The target was a BtpA family membrane complex biogenesis protein, possibly a single domain of it.

Target sequence: MELKRIFNKSKNVVIGAIHFPPLFGYKDSPGLKVALKNALADLRAFEKGGVDALIFENNYDLPHKMLVDSPVVASMTYLGQELKKATKLPVGVSVLWNDYKTALSIAKVLGLQFIRIPAFVDTVETSYGIAKANYKEAIAFRKLIGAKDVGIFADIHVKHAKLLSKHTLLQSAKLAIKAGADGLILTGKWTGDVPDLKQLKSLRKGMGSFPILIGSGTNAENIKSLLSLANATIVSTSVKQGSAKVKETNVKPYSRRVSEVKVRTLLRALR

Starting nanobody (VHH), numbered sequentially along the chain: DVQLQASGGGSVQAGGSLRLSCVASQNVDSFIFVGWYRQVPGSQRERVALIMDDDAAYAGSVEGRFTISRDNAKNSIYLQMNNLKPEDSAVYYCRANGKGSYWGQGTQVTVSS

Co-folded model of the target and the binder:
């Protein structure tokens, strides 16, 4: 699957990430009315700022599970449908942590264009447990439910995880391509960190023109240099209002909205 | 600029065989990977077979029936298709990925029951 078929272009693709609050079953869930109001506000800020696509995620369902519960499936499907109806942009989904069946199912039901899988060819240890490589199962499940038109963007050496598999970055990239990933996501080591530029250059050289996406750390200062090597970037932290210091205060700042001004500034820096 | 010319399509009865060829304008070893894709009208192209680092990977629907190969001396990529089924009917495209992503023009395969 080519990026051009998903995004109408193959370079300089900016994907806005919409983060849901704690959903039903999690502490401090504000309910779906509040979740939807805020998600639509973030969608409007991304659209007016000029992004090319959207992805929605269950970022505040803490602690994450490797298989989400039924209330999360129902909530994300409802919210995702309302987001899909509210935009003409391509929409994708990520179901944290690594629930590929739920992600593919939501994408099929709603007609979404892509999913993100944090541990596709890599086996990693997270604070939520071990996420085993799932590429065989994910490809088989996509076929089983007739979702061959849903793109798979796979992280390699994903952030916030200890690599348990014995793959170098290039080996993980090659395995993901052979397994059937439609794009490779490169992240930094921590939330908000930019990927190592030496690793990005090595990946670009080794993978030729195969799609590479930046999954963390993109901001107005670095987007032009990152997208000179990568095809696309997912943006969230740098375009939200306020500080991005998660964990340092034991505060989970869902209240931070996407800033249209910061999105516009980011897109102008790309030009 | 890289050009790919696909050929070898045609009509065949179920159970028959065809061999697709794709001639590249440069040495096929210079690509990161090469492959064959197919498309039925109204659907996206789906990957059928791929060679990367001398390893072949196949779609489950064709594994054991199709064989991808390359010949660097002839700048060519091949798809040997055996035991063809009506559901294999599609336009077949060769692909090469290197500095760019390059596609052949396609060759029609039609399998009658």
């Amino acid at each position: 699957m080519e990026l051009k078929r998903i995004f109408n272009k193959s370079k300089n693709v900016v994907i806005g990430a919409i983060h849901f609050p704690p959903l039903f079953g999690y502490k401090d869930s504000p309910g779906l009315k509040v979740a939807l109001k805020n998600a639509l506000a973030d969608l409007r800020a991304f659209e007016k700022g000029g992004v090319d696509a959207l992805i929605f995620e269950n970022n505040y369902d803490l602690p994450h599970k490797m298989l989400v519960d039924s209330p999360v499936v129902a909530s994300m499907t409802y919210l995702g449908q309302e987001l899909k109806k509210a935009t003409k942009l391509p929409v994708g989904v990520s179901v944290l942590w690594n629930d590929y069946k739920t992600a593919l199912s939501i994408a099929k039901v709603l007609g979404l264009q892509f999913i993100r899988i944090p541990a596709f060819v890599d086996t990693v240890e997270t604070s939520y447990g071990i996420a085993k490589a799932n590429y065989k199962e994910a490809i088989a499940f996509r076929k089983l439910i007739g979702a061959k038109d849903v793109g798979i963007f796979a992280d390699i050496h994903v952030k916030h995880a200890k690599l348990l598999s014995k793959h170098t970055l290039l080996q993980s990239a090659k395995l993901a391509i052979k397994a059937g990933a439609d794009g490779l996501i490169l992240t930094g080591k921590w939330t908000g960190d930019v990927p190592d530029l030496k690793q990005l250059k090595s990946l670009r050289k080794g993978m030729g023109s195969f799609p590479i996406l930046i999954g963390s750390g993109t901001n107005a200062e670095n987007i032009k240099s990152l997208l000179s090597l990568a095809n696309a970037t997912i943006v969230s932290t740098s375009v939200k209002q306020g500080s991005a210091k998660v964990k340092e205060t034991n505060v989970k700042p869902y209240s931070r909205r996407v800033s249209e001004v910061k999105v516009r500034t980011l897109l102008r820096a790309l030009r | 600029d890289v050009q790919l010319q696909a050929s070898g399509g045609g009509s065949v009865q179920a159970g028959g065989s065809l061999r697709l060829s794709c001639v590249a304008s440069q040495n096929v070893d210079s690509f990161i990977f090469v492959g064959w894709y197919r498309q039925v009208p109204g659907s996206q192209r789906e990957r059928v077979a791929l060679i990367m680092d001398d390893d072949a990977a196949y779609a489950g629907s064709v594994e054991g029936r199709f064989t991808i190969s390359r010949d660097n001396a002839k700048n060519s990529i091949y798809l040997q298709m055996n035991n063809l089924k009506p559901e294999d009917s599609a336009v077949y495209y060769c692909r090469a990925n290197g500095k760019g992503s390059y596609w052949g023009q396609g060759t029609q395969v039609t399998v009658s029951s």

All structures and binding changes here came from a computational model's assessment of predicted interfaces, not from measurement.

Round 1 made the substitution D53W in CDR2, where the aspartate had packed against target K174 and formed a salt bridge with it. This was predicted to diminish binding sharply. No reliable pose emerged, so the new contacts were unknown. Losing the charge pair and adding a bulky ring could both have contributed. The starting design remained the reference.

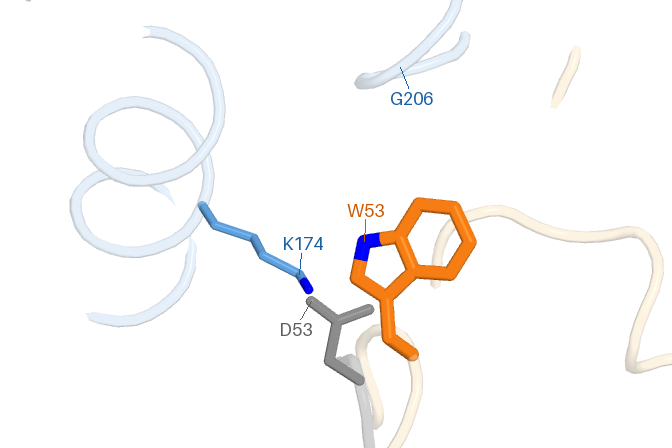
D53W near target K174 and G206, with the old side chain in gray, the new one in orange and target residues in blue. In every panel, a dashed line is a polar contact in that particular model; the description keeps to bonds found in a majority of the models.

Round 2 tested D55N/R95K. D55 in CDR2 had formed a salt bridge with target K178, while R95 in CDR3 had only grazed target E2. The pair was predicted to diminish binding. K95 gained a salt bridge with E2, but N55 hardly reached K178. The new charge pair may not have repaid the lost one, though the two effects could not be separated.

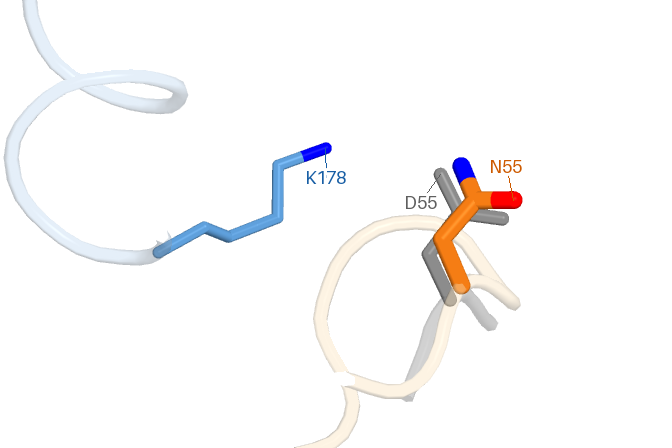
D55N beside target K178.

In round 3, G100K replaced a CDR3 glycine whose backbone had hydrogen-bonded to target S209. The model predicted that it would diminish binding. The lysine made only glancing contact with S209, and the bond was gone, perhaps because a side chain disturbed the shape of the loop.

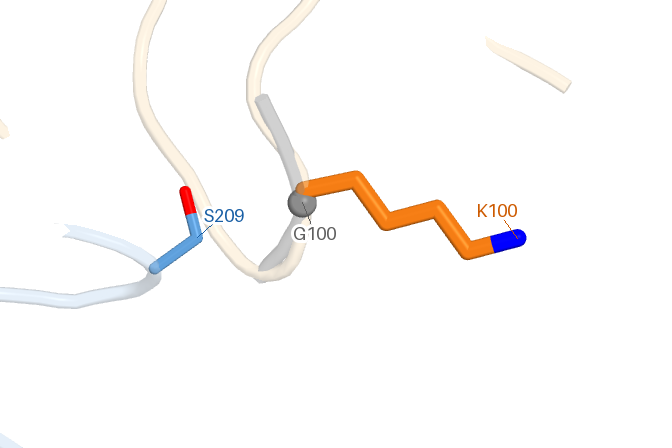
G100K beside target S209.

Round 4 combined M52L/K99D. M52 in CDR2 had rested on K174, I177 and K178 of a target helix, and K99 in CDR3 had brushed target S209. Together they were predicted to diminish binding. Both new residues kept the same partners, and binder A57 gained packing against K178, so the contacts did not explain the decline.

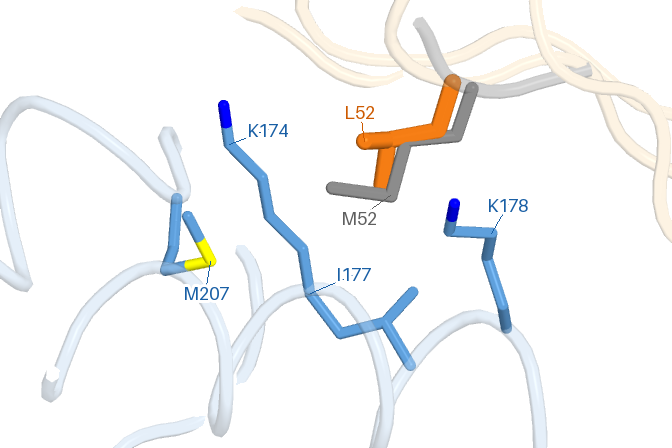
M52L with target K174, I177, K178 and M207.

Round 5 returned to the glycine whose backbone bonded to target S209, this time with G100S. Even this small side chain was predicted to diminish binding. The backbone bond survived, so its loss could not account for both results at this position. A need for glycine's conformational freedom would fit serine and lysine alike.

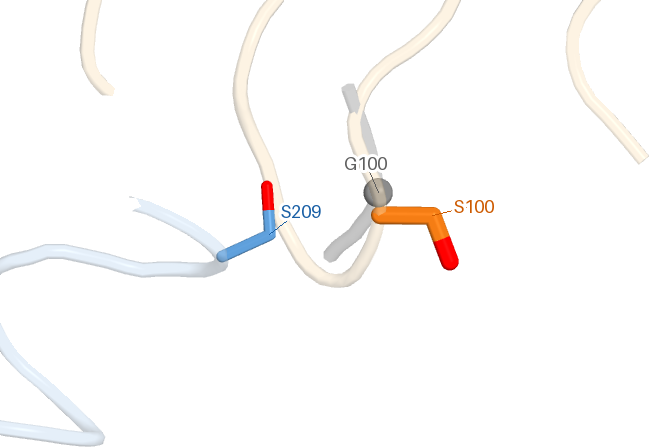
G100S beside target S209.

Round 6 tried R95Y, replacing the arginine that lay at the edge of contact with target E2. Predicted binding was essentially unchanged, and the starting design stayed the reference. Y95 only skimmed target S209. Elsewhere, binder A57 packed on target K178, and binder N97 gained hydrogen bonds to the backbone of target M207 and S209. Extra contacts alone thus did not ensure a predicted gain.

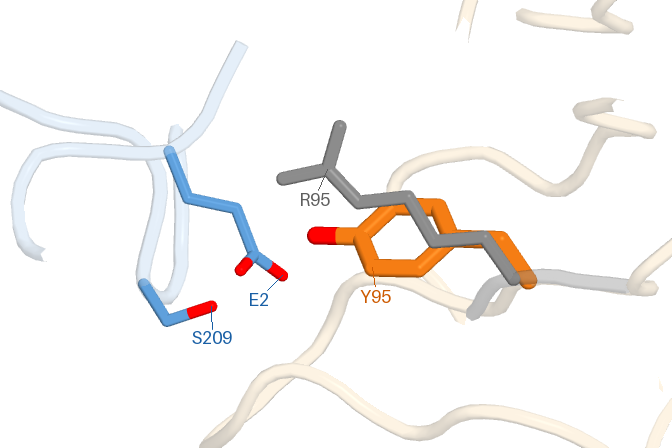
R95Y with target E2 and S209.

In round 7, G98T altered the CDR3 glycine that shared a backbone-to-backbone hydrogen bond with target S209. Threonine was predicted to diminish binding. The bond persisted, leaving no lost contact to blame. A branched side chain may have strained a backbone conformation that glycine adopted easily.

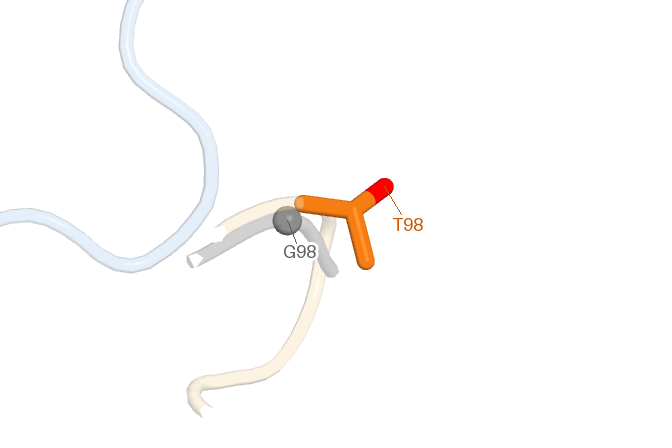
G98T, with no target residue close enough to be drawn.

Round 8 paired D53E/N97F. D53 had packed on target K174 and made a salt bridge with it, and N97 in CDR3 had hydrogen-bonded to target S209. The combination was predicted to diminish binding. E53 preserved both interactions and F97 packed on target S209 and F210, but binder G100 and S101 lost their backbone bonds to S209. The ring may have displaced the loop, although the longer acid at 53 could also have carried a cost.

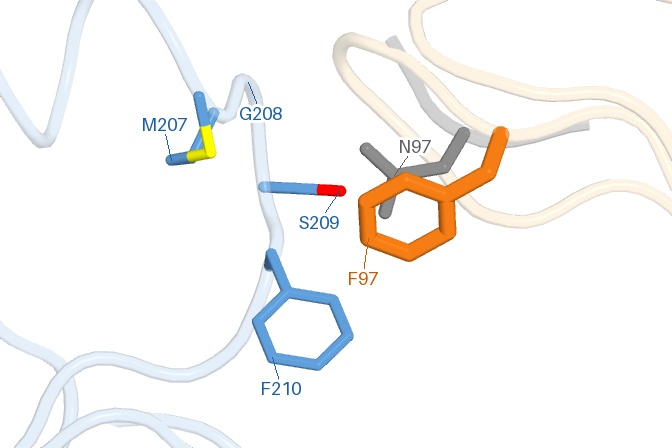
N97F with target M207, G208, S209 and F210.

Round 9 introduced F33P in CDR1, where the phenylalanine had lain against target I177 and F210. It was predicted to diminish binding severely. The complex could not be placed with confidence. Proline probably gave up important hydrophobic packing and may also have distorted the backbone.

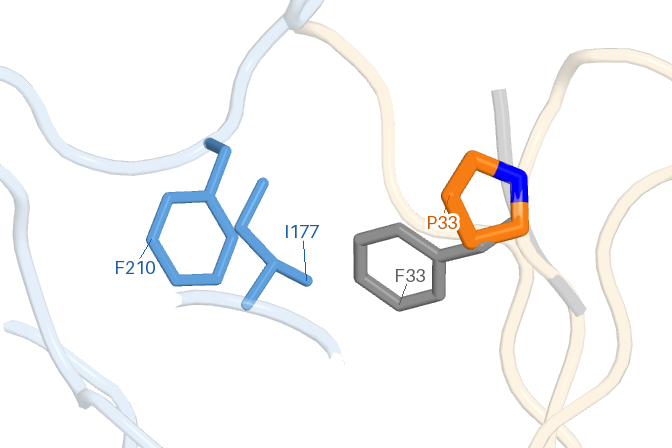
F33P laid onto the reference pose, with target I177 and F210.

Round 10 tested I32V/D55S. I32 in CDR1 had packed on target M207, and D55 had been paired with target K178. These substitutions were predicted to boost binding, and the variant became the reference. V32 still packed on M207, while S55 hydrogen-bonded to K178. Binder A57 also settled against K178, and binder N97 added a bond to the backbone of target S209. The smaller side chains may have allowed a closer fit, but neither could be credited alone. A salt bridge at 55 was evidently dispensable in this setting.

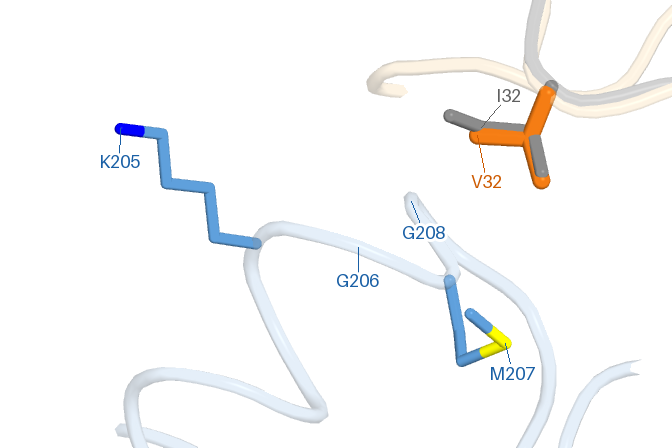
I32V with target K205, G206, M207 and G208.

Round 11 made M52Y. In the new reference, the methionine touched target K174, I177, K178 and M207. Tyrosine was predicted to diminish binding substantially. It kept the first three partners and hydrogen-bonded to the backbone of target G206, but lost M207, while binder V32 gained contact with target G208. A rigid ring probably fitted between these helical residues less well than a flexible methionine.

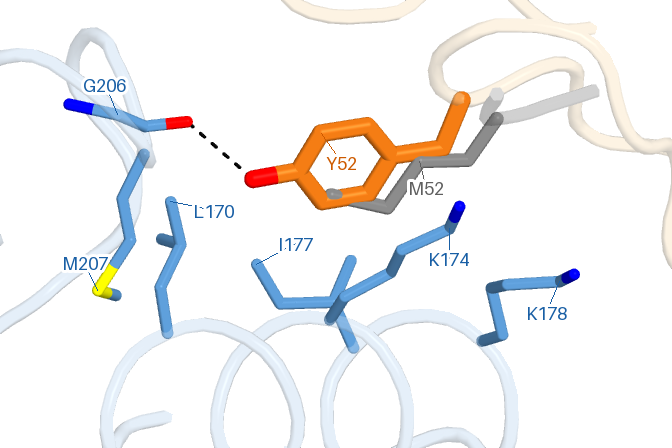
M52Y with target L170, K174, I177, K178, G206 and M207.

In round 12, S55R replaced the serine that hydrogen-bonded to target K178. The model predicted that this would greatly diminish binding. Arginine scarcely touched K178, and the whole pose shifted. A long, positively charged side chain beside a lysine likely brought both crowding and repulsion.

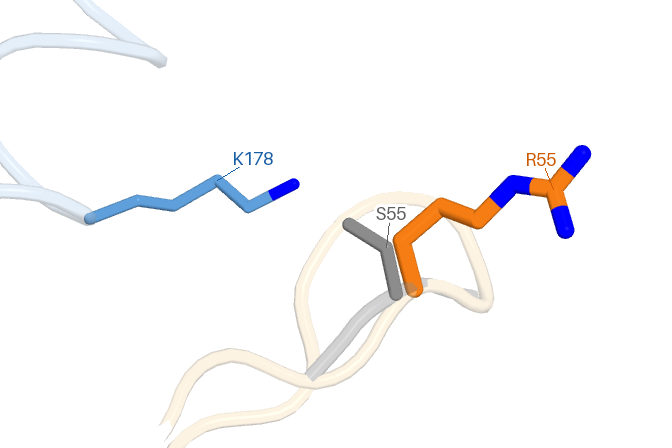
S55R beside target K178.

Round 13 combined S55A/G100D, changing the serine bonded to target K178 and the glycine whose backbone bonded to target S209. This pair was predicted to diminish binding. D100 retained the backbone bond, but A55 made little contact with K178, and binder A57 lost its packing there. Removing the hydroxyl was a plausible cause, as was replacing G100, which had been unfavorable on its own twice.

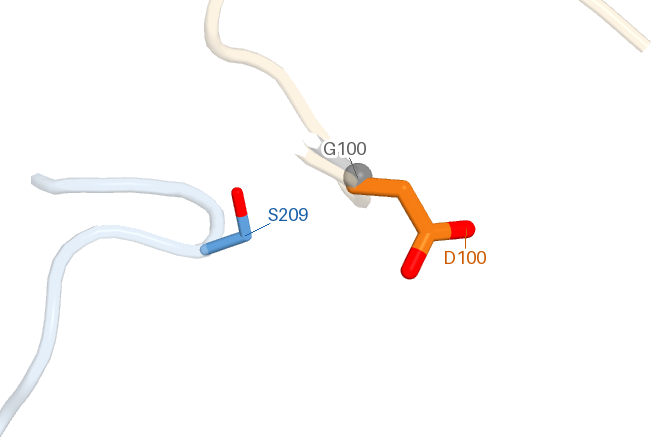
G100D beside target S209.

Round 14 tried N97L, where the asparagine had hydrogen-bonded to both the side chain and the backbone of target S209. Leucine was predicted to boost binding and joined I32V/D55S in the reference. It exchanged those bonds for packing on target S209 and F210. Covering the aromatic F210 with a nonpolar side chain was probably worth more than the polar contacts. Phenylalanine had reached the same partners in round 8, but with a second substitution and a loss of neighboring backbone bonds, so leucine may have been the better size.

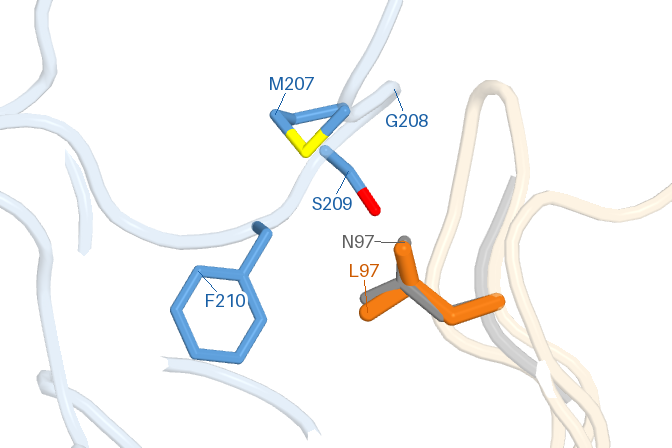
N97L with target M207, G208, S209 and F210.

In round 15, A57F enlarged the CDR2 alanine that packed on target K178. The larger residue was predicted to diminish binding. F57 still contacted K178, but binder S55 lost its hydrogen bond to that lysine and binder M52 lost contact with target M207. The ring seemed to have unsettled its neighbors without finding a new partner.

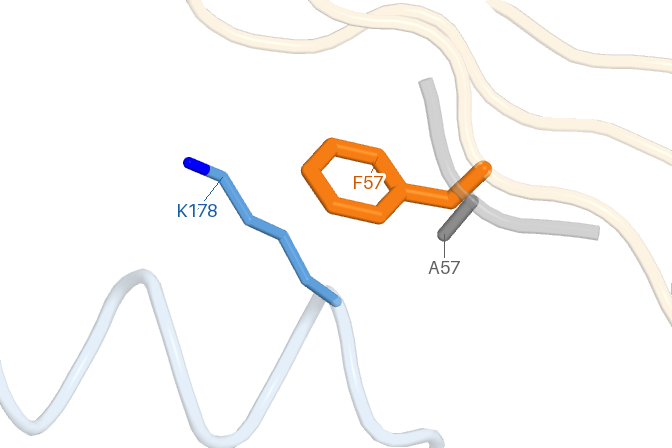
A57F beside target K178.

Round 16 tested F33I/L97H. F33 had packed on target I177 and F210, and L97 on target S209 and F210. The two together were predicted to diminish binding. I33 kept both partners, and H97 touched F210 while hydrogen-bonding to S209. Binder V32 gained contact with target G208, but binder G98 lost a backbone bond to S209. A smaller residue at 33 and a more polar one at 97 may have covered F210 less well, though their shares were unknown.

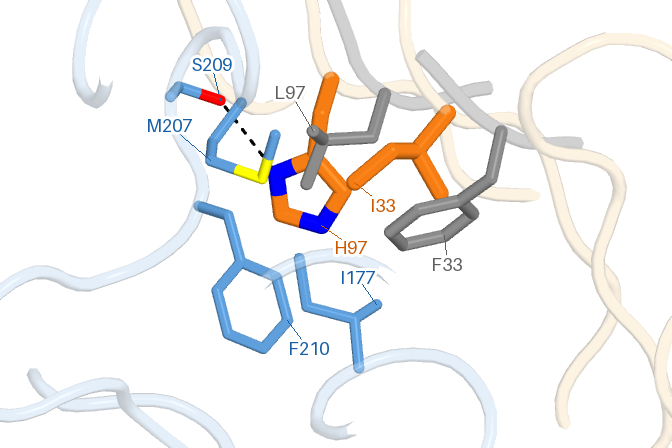
L97H and F33I with target I177, M207, S209 and F210.

Round 17 made V32I/F33D, changing the valine against target M207 and the phenylalanine against target I177 and F210. They were predicted to diminish binding markedly. No dependable pose was found. Since the starting design had accommodated isoleucine at 32, the likelier cause was aspartate, which would have put a charge against a hydrophobic surface.

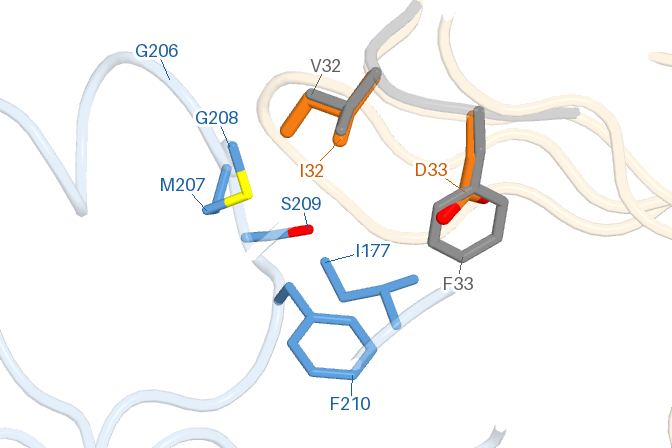
V32I and F33D laid onto the reference pose, with target I177, G206, M207, G208, S209 and F210.

The best design overall was the reference from round 14, carrying I32V/D55S/N97L. It was predicted to bind better than the start, with moderate confidence in its modelled interface.

Final sequence: DVQLQASGGGSVQAGGSLRLSCVASQNVDSFVFVGWYRQVPGSQRERVALIMDDSAAYAGSVEGRFTISRDNAKNSIYLQMNNLKPEDSAVYYCRALGKGSYWGQGTQVTVSS

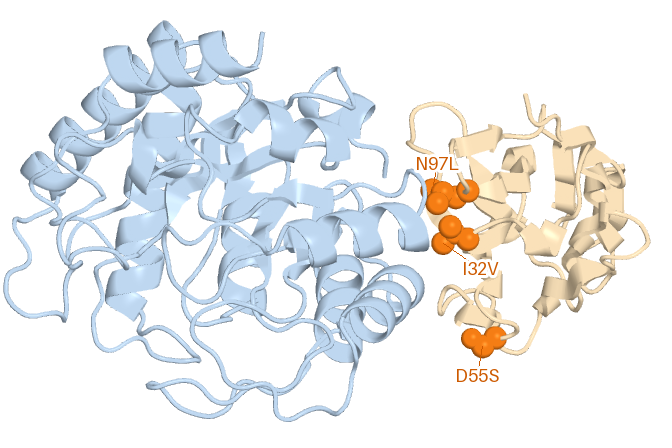
The final complex, with the target in pale blue, the binder in pale orange and side chains that differ from the start as orange spheres.

The predictions favored nonpolar coverage of target I177, M207 and F210, supplied by binder V32, F33, M52 and L97. Phenylalanine at 33 and flexible methionine at 52 were never bettered, and leucine at 97 was the only gain traced to one substitution. Along the target helix, the favored design placed acidic D53 against K174, and small, polar S55 and compact A57 against K178. At target S209, the predictions favored backbone hydrogen bonds from glycines at binder 98 and 100.

The binder framework also contributed, although it was never varied: Q44 contacted target R5, K148 and D149, E46 paired with target K148, and R47 bonded to the backbone of target I177 and K178. Binder R95 formed a salt bridge with target E2 in the final model, but tyrosine had been tolerated there earlier. The predictions argued against large aromatics at binder 52, 53 and 57, a positive charge at 55, proline or an acid at 33, and side chains on either of those CDR3 glycines.